Target, BH3262 protein from Halalkalibacterium halodurans: MLNNTHKLGLLKDLLQGQDADQYMTLDQARQIDELTLAMMNDPNLSADVQATLESIQSKLEHNTSPFLASDVEQWLSELDHQ

Starting antibody Fv: VH: EVQLVESGGGLVQPKGSLKLSCAASGFTFSDYEMNWVRQAPGKGLEWVARIVTFRGEVATYYADSVKDRFTISRDDSQSMLYLQMNNLKTEDTAMYYCVRPPGYWGDEDDDDYGEYWGQGTLVTVSA VL: DIQMTQSTSSLSASLGDRVTISCRASQDILKLVNWYQQKPDGTVKVLIYYTSVLDSGVPSRFSGSGSGTDYSLTISNLEQEDIATYFCQQYKKPNLTFGGGTKLEIK

Structure prediction before any mutation:
């Protein structure tokens, strides 16, 4: 069972993996989407984490494109401060 | 209750073709990635193919051993998963399983994130 | 594809033992590994997601660990029902791969 601490760790690893590969598959986009949506409705997460999750969501696309490295770097930094 | 029931296995000659089916019930089929996994007699598990749907787009992935010979497809209106197998080889002999991998969109108590396997259907490729 | 190697294909142990099953990936898989149990009757279930997260209903005597290329499954206090074959599986790449499996038997 993934709790929010596990989901956050998985999200960070998926983001790092996508950034290192400079490639995003539809499968990777789906996993990131599912994790972010599952976490966004949790009242125990800080507003800063929720804002980061919203930013990730807003930049997911139907035709999966790699995230910008600067976005991933910023998101990972923001998620690490939680 | 989630159920996955495979069918279409049988005895086939090398270079022949066979189409496997998996009837799914007990969940919203269109929301899930679906997989085929196989196990040759006395051997380990081998992933065969995946079909992923996201925001109306579909991607398919194949193990190198079956690429260009096998085609995974789905019919969401009928809740059916398929595996078209062409140019079959003796090394394709295996039990073939329909698998619904977990989803991550629920919380800890959500029934939707579990992984489910069907009973399998046997494919035998022999001369 | 990422190759997953379980160097021990068969392992014998006594009831109550602690056993560790190893799995090595051909490249860094960033903890994106699951562990599966296949009982002698052929039924398969996932035990562990994401290196160390137990699936619902899996006994706490099962645990997983690892990072980078090296991962392991540990069963403490081995019980008769733990007789099975255990597989690791990576999902770092879209082309999934299983390890070759480790069959666990009771002496």
């Amino acid at each position: 069972m993934l709790n929010n601490t596990h989901k956050l760790g998985l999200l960070k690893d998926l983001l790092q993996g996508q950034d290192a590969d400079q490639y995003m598959t539809l499968d990777q986009a789906r996993q990131i989407d599912e994790l972010t949506l599952a976490m966004m409705n949790d009242p125990n997460l800080s507003a800063d984490v929720q804002a980061t999750l919203e930013s990730i969501q807003s930049k997911l696309e139907h035709n999966t494109s790699p995230f910008l490295a600067s976005d991933v770097e910023q998101w990972l930094s923001e998620l690490d401060h939680q | 209750e989630v159920q996955l029931v495979e069918s279409g296995g049988g005895l086939v000659q090398p270079k022949g073709s066979l189409k496997l089916s998996c009837a799914a019930s007990g969940f919203t089929f269109s929301d899930y990635e679906m997989n085929w996994v196989r196990q040759a007699p006395g051997k380990g598990l081998e992933w065969v193919a995946r079909i992923v749907t996201f925001r109306g787009e579909v991607a398919t992935y194949y193990a190198d051993s079956v690429k260009d010979r096998f085609t995974i497809s789905r019919d969401d209106s009928q809740s059916m998963l398929y595996l078209q197998m062409n140019n079959l080889k003796t090394e394709d002999t295996a039990m073939y399983y329909c698998v619904r991998p977990p989803g991550y969109w629920g919380d800890e108590d959500d029934d939707d994130y579990g992984e489910y396997w069907g009973q399998g259907t046997l494919v035998t490729v022999s001369a | 594809d990422i190759q997953m190697t379980q160097s021990t294909s068969s392992l014998s142990a006594s009831l109550g033992d602690r056993v560790t099953i190893s799995c090595r990936a051909s490249q860094d898989i960033l903890k994106l590994v699951n562990w599966y149990q296949q009982k002698p009757d052929g039924t398969v279930k996932v035990l562990i997601y994401y290196t160390s997260v137990l699936d619902s209903g899996v006994p706490s005597r099962f645990s997983g660990s690892g990072s980078g290329t090296d991962y392991s499954l540990t069963i403490s206090n081995l019980e008769q029902e733990d007789i099975a074959t255990y597989f690791c599986q990576q999902y770092k790449k879209p082309n999934l791969t299983f390890g070759g499996g480790t069959k666990l038997e009771i002496k």

The site is mostly helical. VH starts out against the target's Leu26 to Glu34 stretch, while VL mainly faces the segment from Met1 to Leu14. Binder residues are labelled VH or VL, unlabelled residues are the target's, and numbering is sequential along each chain. All structures and binding effects here come from computation, not measurement. Each design is built on, and compared with, the best one so far, called the reference.

## Design 1: VL 91

I'd call VL p.Tyr91Trp a predicted winner for binding. In CDR-L3, the tyrosine only grazes Leu10 and Gln31, whereas tryptophan packs against both, probably because its larger ring spans the gap. This becomes the reference.

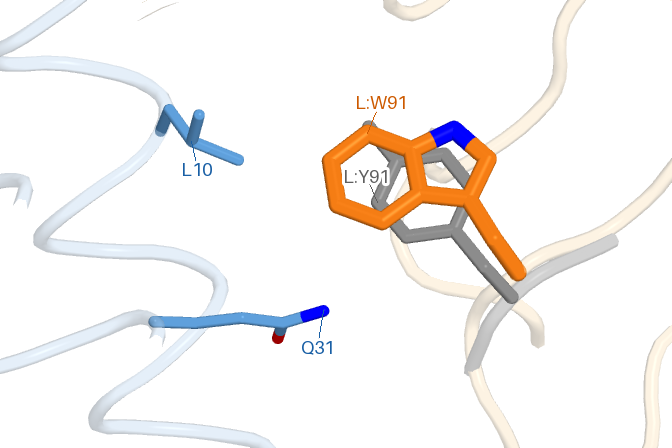
VL p.Tyr91Trp beside Leu10 and Gln31, with the old side chain gray, the new one orange and target residues blue. Each close-up shows one of several predicted models, with close polar atoms joined by dashes; the text follows the consensus of the predictions, so the two can differ.

## Design 2: VL 50, 54 and 94

The variant with VL p.Tyr50Phe, p.Leu54Tyr and p.Pro94Gln loses predicted affinity. VL Tyr50, in CDR-L2, hydrogen-bonds to Asp13 and the backbone of Gly9 and Leu10; phenylalanine lacks the hydroxyl and holds no stable contact. VL Tyr54 makes none either, and VL Gln94 loosens the packing on Thr25, so the cost may be shared.

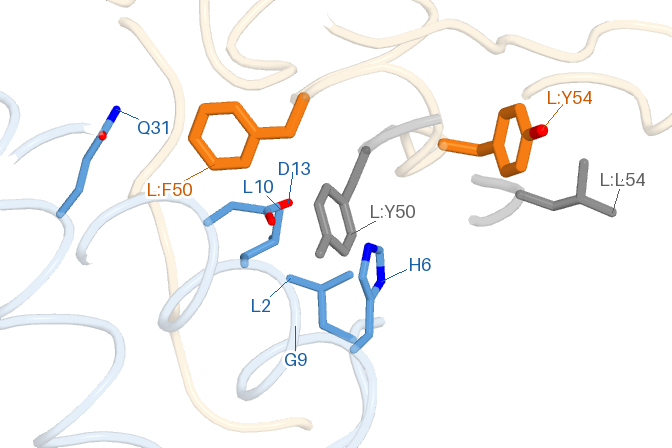
VL p.Tyr50Phe and p.Leu54Tyr with Leu2, Gly9, Leu10 and Asp13.

## Design 3: VH 57

Put simply, VH p.Glu57Arg leaves modelled binding about as tight as before. In CDR-H2, glutamate brushes Leu26, while arginine packs on it and hydrogen-bonds to Thr64. These extra contacts bring no clear benefit, and the reference stays.

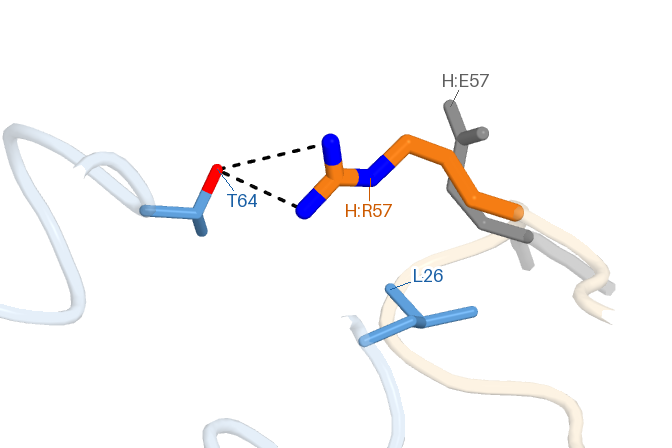
VH p.Glu57Arg with Leu26 and Thr64.

## Design 4: VH 105

I'd call VH p.Trp105Met neutral for predicted binding. This CDR-H3 tryptophan packs on Leu2, Glu34 and Leu35 and hydrogen-bonds to Glu34; methionine only skims Glu34 and Ala38. The contacts don't explain why so little changes. The reference is retained.

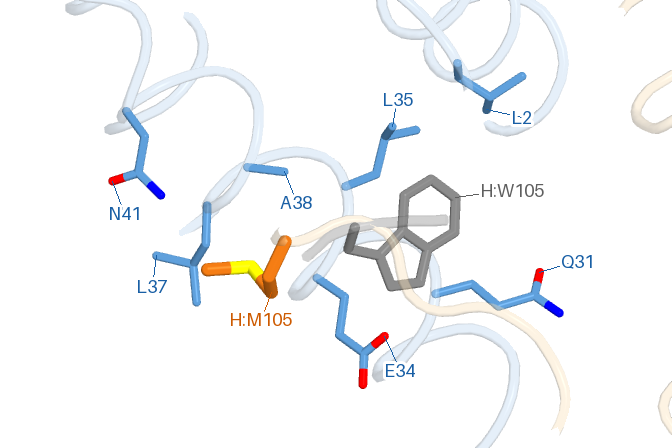
VH p.Trp105Met with Leu2, Glu34, Leu35 and Ala38.

## Design 5: VH 54 and 104

The VH p.Phe54Ile and p.Tyr104Met variant loses computed affinity. In CDR-H2, VH Phe54 covers Leu26, Ala29, Arg30 and Asp33, but isoleucine reaches only Leu26 and Arg30. The smaller footprint may outweigh the closer packing of VH Met104 on Leu2.

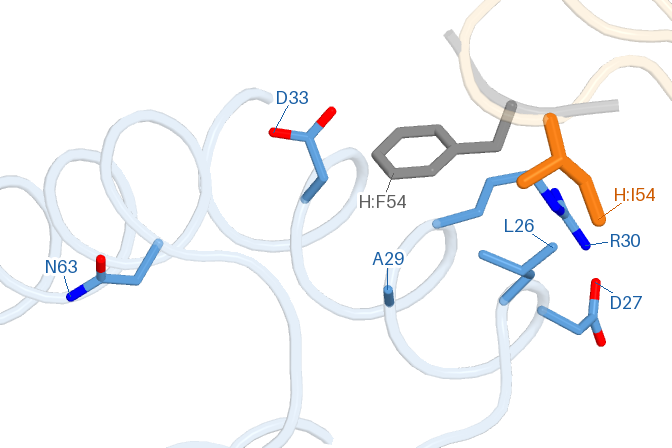
VH p.Phe54Ile with Leu26, Ala29, Arg30 and Asp33.

## Design 6: VH 54 and 113

Put simply, VH p.Phe54Lys with p.Tyr113Pro is predicted to make the binder stick less tightly. Lysine keeps the phenylalanine's partners and proline still packs on Met1, so the contacts leave the drop unexplained. A flexible chain may replace a flat ring poorly, or proline may strain CDR-H3.

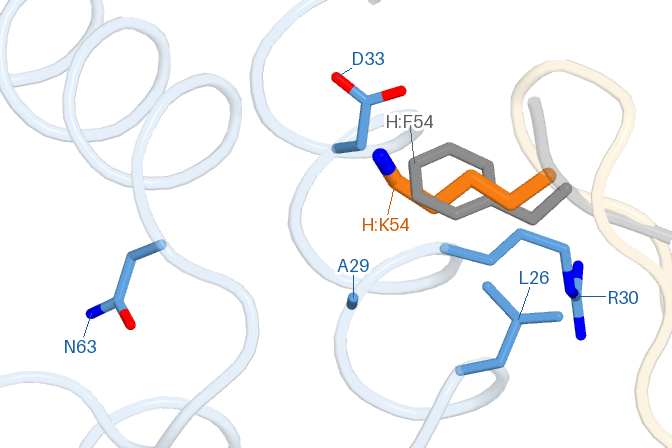
VH p.Phe54Lys with Leu26, Ala29, Arg30 and Asp33.

## Design 7: VH 54 and VL 54

I'd call VH p.Phe54Glu with VL p.Leu54Ile a predicted loser. Glutamate gives up Leu26 and Ala29 and brings a negative charge close to Asp33, a likely source of repulsion. The VL mutation also removes a faint contact with Met1.

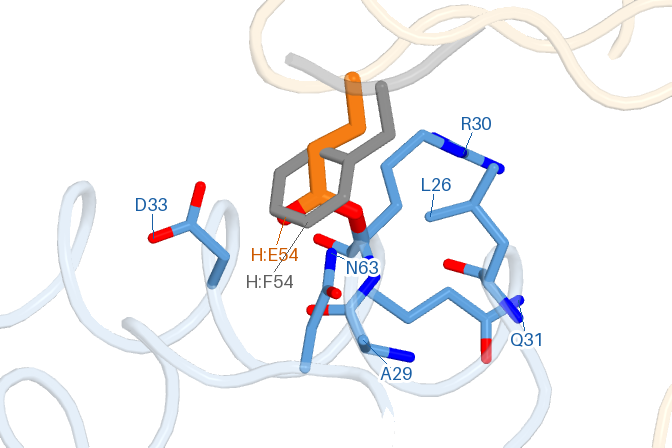
VH p.Phe54Glu with Leu26, Ala29, Arg30 and Asp33.

## Design 8: VH 50 and VL 53

The variant with VH p.Arg50Lys and VL p.Val53Leu roughly keeps its predicted affinity. Lysine preserves the salt bridge to Asp27 without arginine's close approach to Arg30, and leucine packs on Leu2 and His6 as valine does. Both look like conservative swaps, and neither is carried forward.

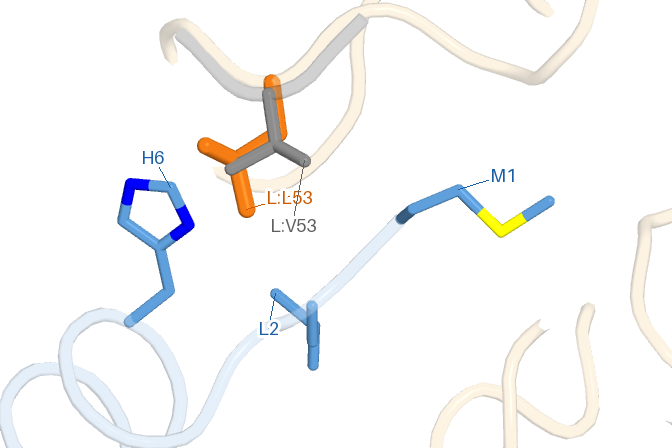
VL p.Val53Leu with Met1, Leu2 and His6.

## Design 9: VH 54 and 57

Put simply, VH p.Phe54Trp with p.Glu57Arg makes the binder stick more tightly in the model. Tryptophan keeps the phenylalanine's contacts, reaches Thr64 and hydrogen-bonds to Asp33, as its ring NH allows. VH Arg57 packs on Leu26, but it is neutral alone in design 3, which points to tryptophan as the main contributor. Both enter the reference.

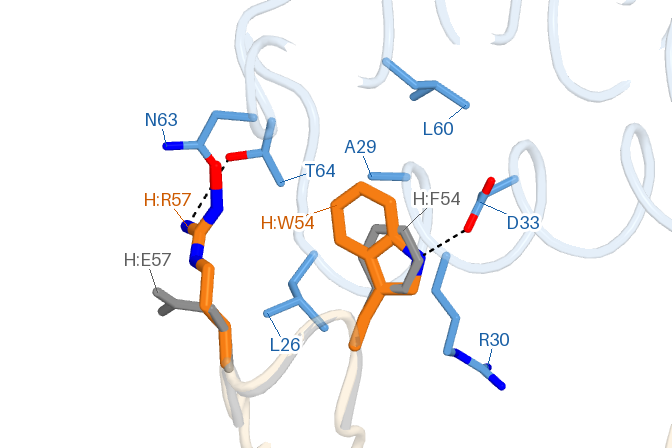
VH p.Phe54Trp and p.Glu57Arg with Leu26, Ala29, Arg30, Asp33 and Thr64.

## Design 10: VH 103 and 105

I'd call VH p.Gly103Asn with p.Trp105Met a winner for predicted binding. Asparagine hydrogen-bonds to Glu34, where glycine has no stable contact. Methionine gives up the tryptophan's contacts with Glu34 and Ala38 but retains Leu10, Gln31 and Leu35, and the VH Gly106 backbone now bonds to Lys7. Methionine alone is neutral on an earlier reference, so the gain may come from asparagine or from the pairing. Both are carried forward.

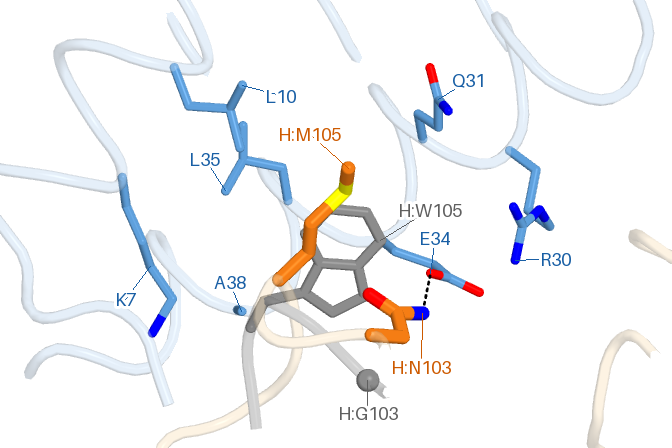
VH p.Gly103Asn and p.Trp105Met with Lys7, Leu10, Gln31, Glu34 and Leu35.

## Design 11: VH 33 and 103

The VH p.Glu33Ser and p.Asn103Leu variant is expected to lose affinity. In CDR-H1, serine reduces a salt bridge with Arg30 to a hydrogen bond, while leucine cannot replace asparagine's bond to Glu34. Either loss could outweigh the relief of removing a negative charge near Asp27.

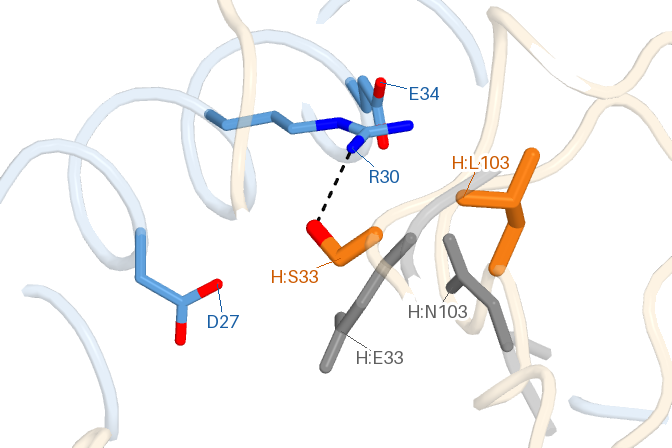
VH p.Glu33Ser and p.Asn103Leu with Asp27, Arg30 and Glu34.

## Design 12: VL 49 and 50

Put simply, VL p.Tyr49Pro with p.Tyr50Asp makes modelled binding far weaker. Framework VL Tyr49 packs on Leu2 and VL Tyr50 engages Gly9, Leu10 and Asp13, but neither replacement holds a contact. The VL Lys31 salt bridge to Asp13 goes too. Aspartate may be repelled by Asp13, and proline may distort the strand.

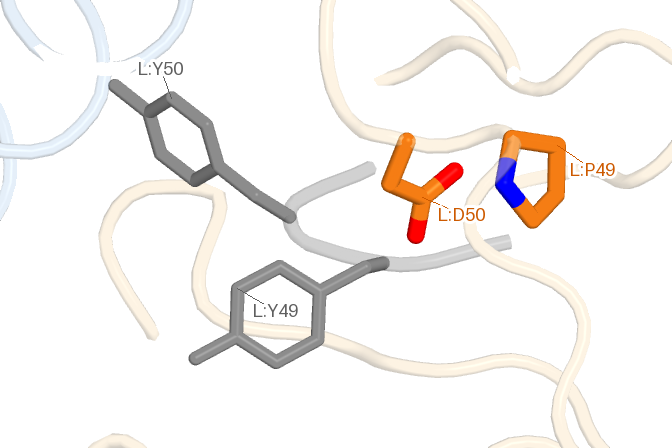
VL p.Tyr49Pro and p.Tyr50Asp, with the old binder laid onto the new pose and no target residue near enough to draw.

## Design 13: VH 50, VL 30 and 50

I'd call VH p.Arg50Ser with VL p.Leu30Val and p.Tyr50Arg a heavy loser in the prediction. Serine drops the Asp27 salt bridge, and VH Tyr61 loses Asp27 as well. VL Arg50 pairs with Asp13 and packs on Leu10 but lacks the tyrosine's backbone bonds, while VL Val30 packs on Gly17. Disturbing both chains at once may explain the size of the drop.

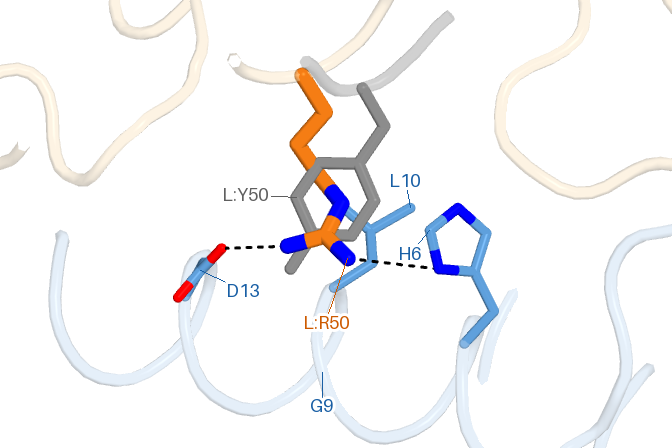
VL p.Tyr50Arg with His6, Gly9, Leu10 and Asp13.

## Design 14: VH 50 and 55

The VH p.Arg50Lys and p.Arg55Ser variant keeps about the same computed affinity. Lysine again pairs with Asp27, while serine abandons the salt bridge to Asp33. That bridge appears dispensable here, perhaps because VH Trp54 also engages Asp33 and now reaches Leu60. The reference stands.

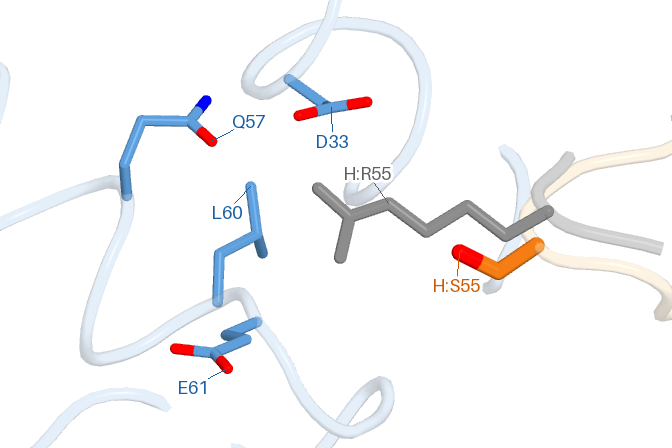
VH p.Arg55Ser with Asp33, Gln57, Leu60 and Glu61.

## Design 15: VH 33 and VL 50

Put simply, VH p.Glu33Lys with VL p.Tyr50Asn is predicted to loosen binding greatly. Lysine trades the Arg30 salt bridge for one with Asp27. Asparagine keeps none of the tyrosine's contacts, probably being too short, and VH Met105 loses Leu10. The two mutations' effects cannot be separated.

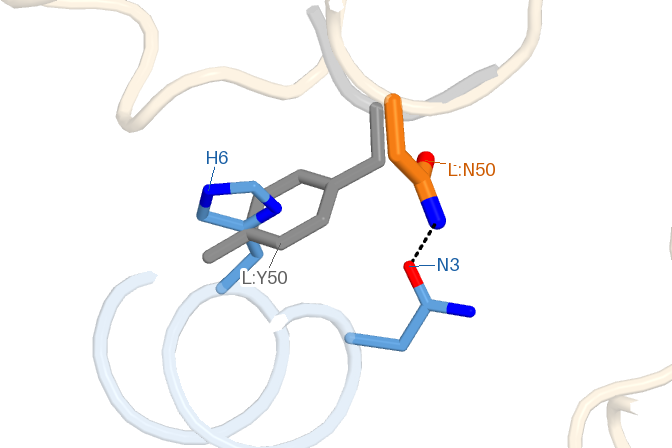
VL p.Tyr50Asn with Asn3 and His6, the old binder laid onto the new pose.

## Design 16: VH 113, VL 30 and 31

I'd call VH p.Tyr113Gln with VL p.Leu30Phe and p.Lys31Arg a predicted winner. In CDR-L1, phenylalanine packs on Gln16, Gly17 and Ala20, where leucine makes only glancing contacts, and arginine preserves the Asp13 salt bridge. VL Lys92 gains Gly17 and a salt bridge to Asp21, while VH Gln113 eases off Met1. A ring lying over small helix residues is a plausible benefit, though no mutation is isolated. All three join the reference.

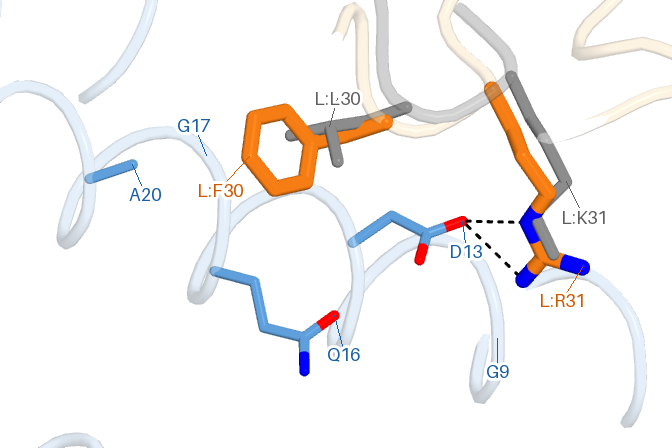
VL p.Leu30Phe and p.Lys31Arg with Asp13, Gln16, Gly17 and Ala20.

## Design 17: VH 105, VL 30 and 92

The variant with VH p.Met105Glu, VL p.Phe30Ile and VL p.Lys92Tyr loses modelled affinity. Glutamate gains a salt bridge to Arg30 but leaves Leu10 and sits near the like-charged Glu34, which loses its bond to VH Asn103. Isoleucine packs on Asp13 in place of Gln16, Gly17 and Ala20, and tyrosine turns the Asp21 salt bridge into a hydrogen bond. Any of these may contribute.

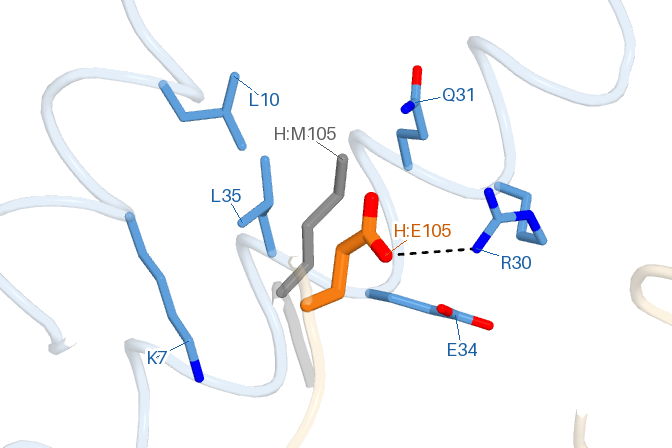
VH p.Met105Glu with Lys7, Leu10, Arg30, Gln31, Glu34 and Leu35.

## Design 18: VL 50

Put simply, VL p.Tyr50His leaves predicted binding about the same. Histidine loses the backbone bonds to Gly9 and Leu10 but still packs on Leu10 and hydrogen-bonds to Asp13. Unlike phenylalanine, it offers a ring with a hydrogen-bond donor, which may be enough. The reference is unchanged.

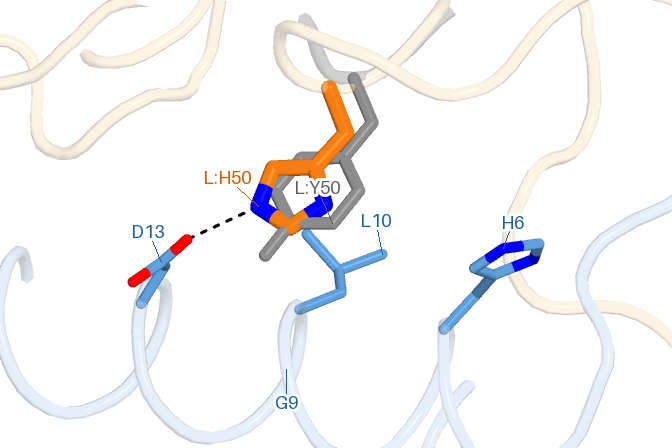
VL p.Tyr50His with His6, Gly9, Leu10 and Asp13.

## The resulting binder

Design 16 is the best overall, with a confidently modelled interface and far better predicted binding than the start. It carries VH p.Phe54Trp, p.Glu57Arg, p.Gly103Asn, p.Trp105Met and p.Tyr113Gln, plus VL p.Leu30Phe, p.Lys31Arg and p.Tyr91Trp.

Its sequence: VH: EVQLVESGGGLVQPKGSLKLSCAASGFTFSDYEMNWVRQAPGKGLEWVARIVTWRGRVATYYADSVKDRFTISRDDSQSMLYLQMNNLKTEDTAMYYCVRPPNYMGDEDDDDQGEYWGQGTLVTVSA VL: DIQMTQSTSSLSASLGDRVTISCRASQDIFRLVNWYQQKPDGTVKVLIYYTSVLDSGVPSRFSGSGSGTDYSLTISNLEQEDIATYFCQQWKKPNLTFGGGTKLEIK

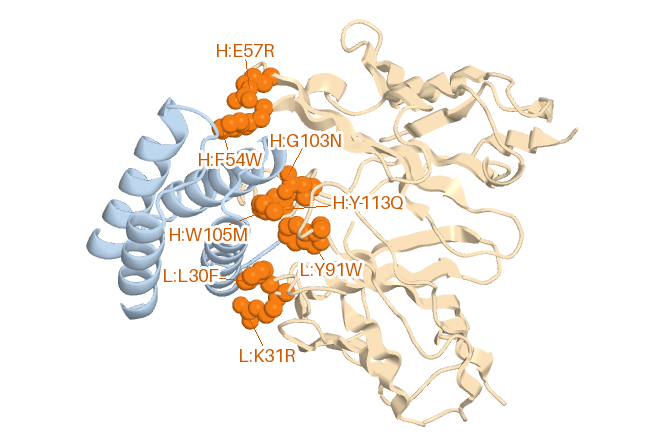
The whole final complex, with the target pale blue, the binder pale orange and side chains that differ from the start as orange spheres.

## What the target wants

The predictions favor aromatic rings against the target's helices: tryptophan at VH 54 over Leu26 to Asp33, tryptophan at VL 91 by Gln31 and, less certainly, phenylalanine at VL 30 over Gly17. VL 50 appears to need a ring that can hydrogen-bond to Asp13, either tyrosine or histidine. VH 105 accepts methionine or tryptophan near Leu10 and Leu35.

Around these, the favored designs match the target's polar groups: arginine or lysine at VH 50 for Asp27 and at VL 31 for Asp13, lysine at VL 92 for Asp21, glutamate at VH 33 for Arg30, and asparagine at VH 103 for Glu34. VH 55, VH 57 and VL 53 look more tolerant.

The predictions argue against acidic side chains facing Asp13, Asp33 or Glu34, against giving up the ring at VH 54 or VL 50, and against removing the positive charge at VH 50. These warnings all come from designs with several mutations, so the share of each remains an inference.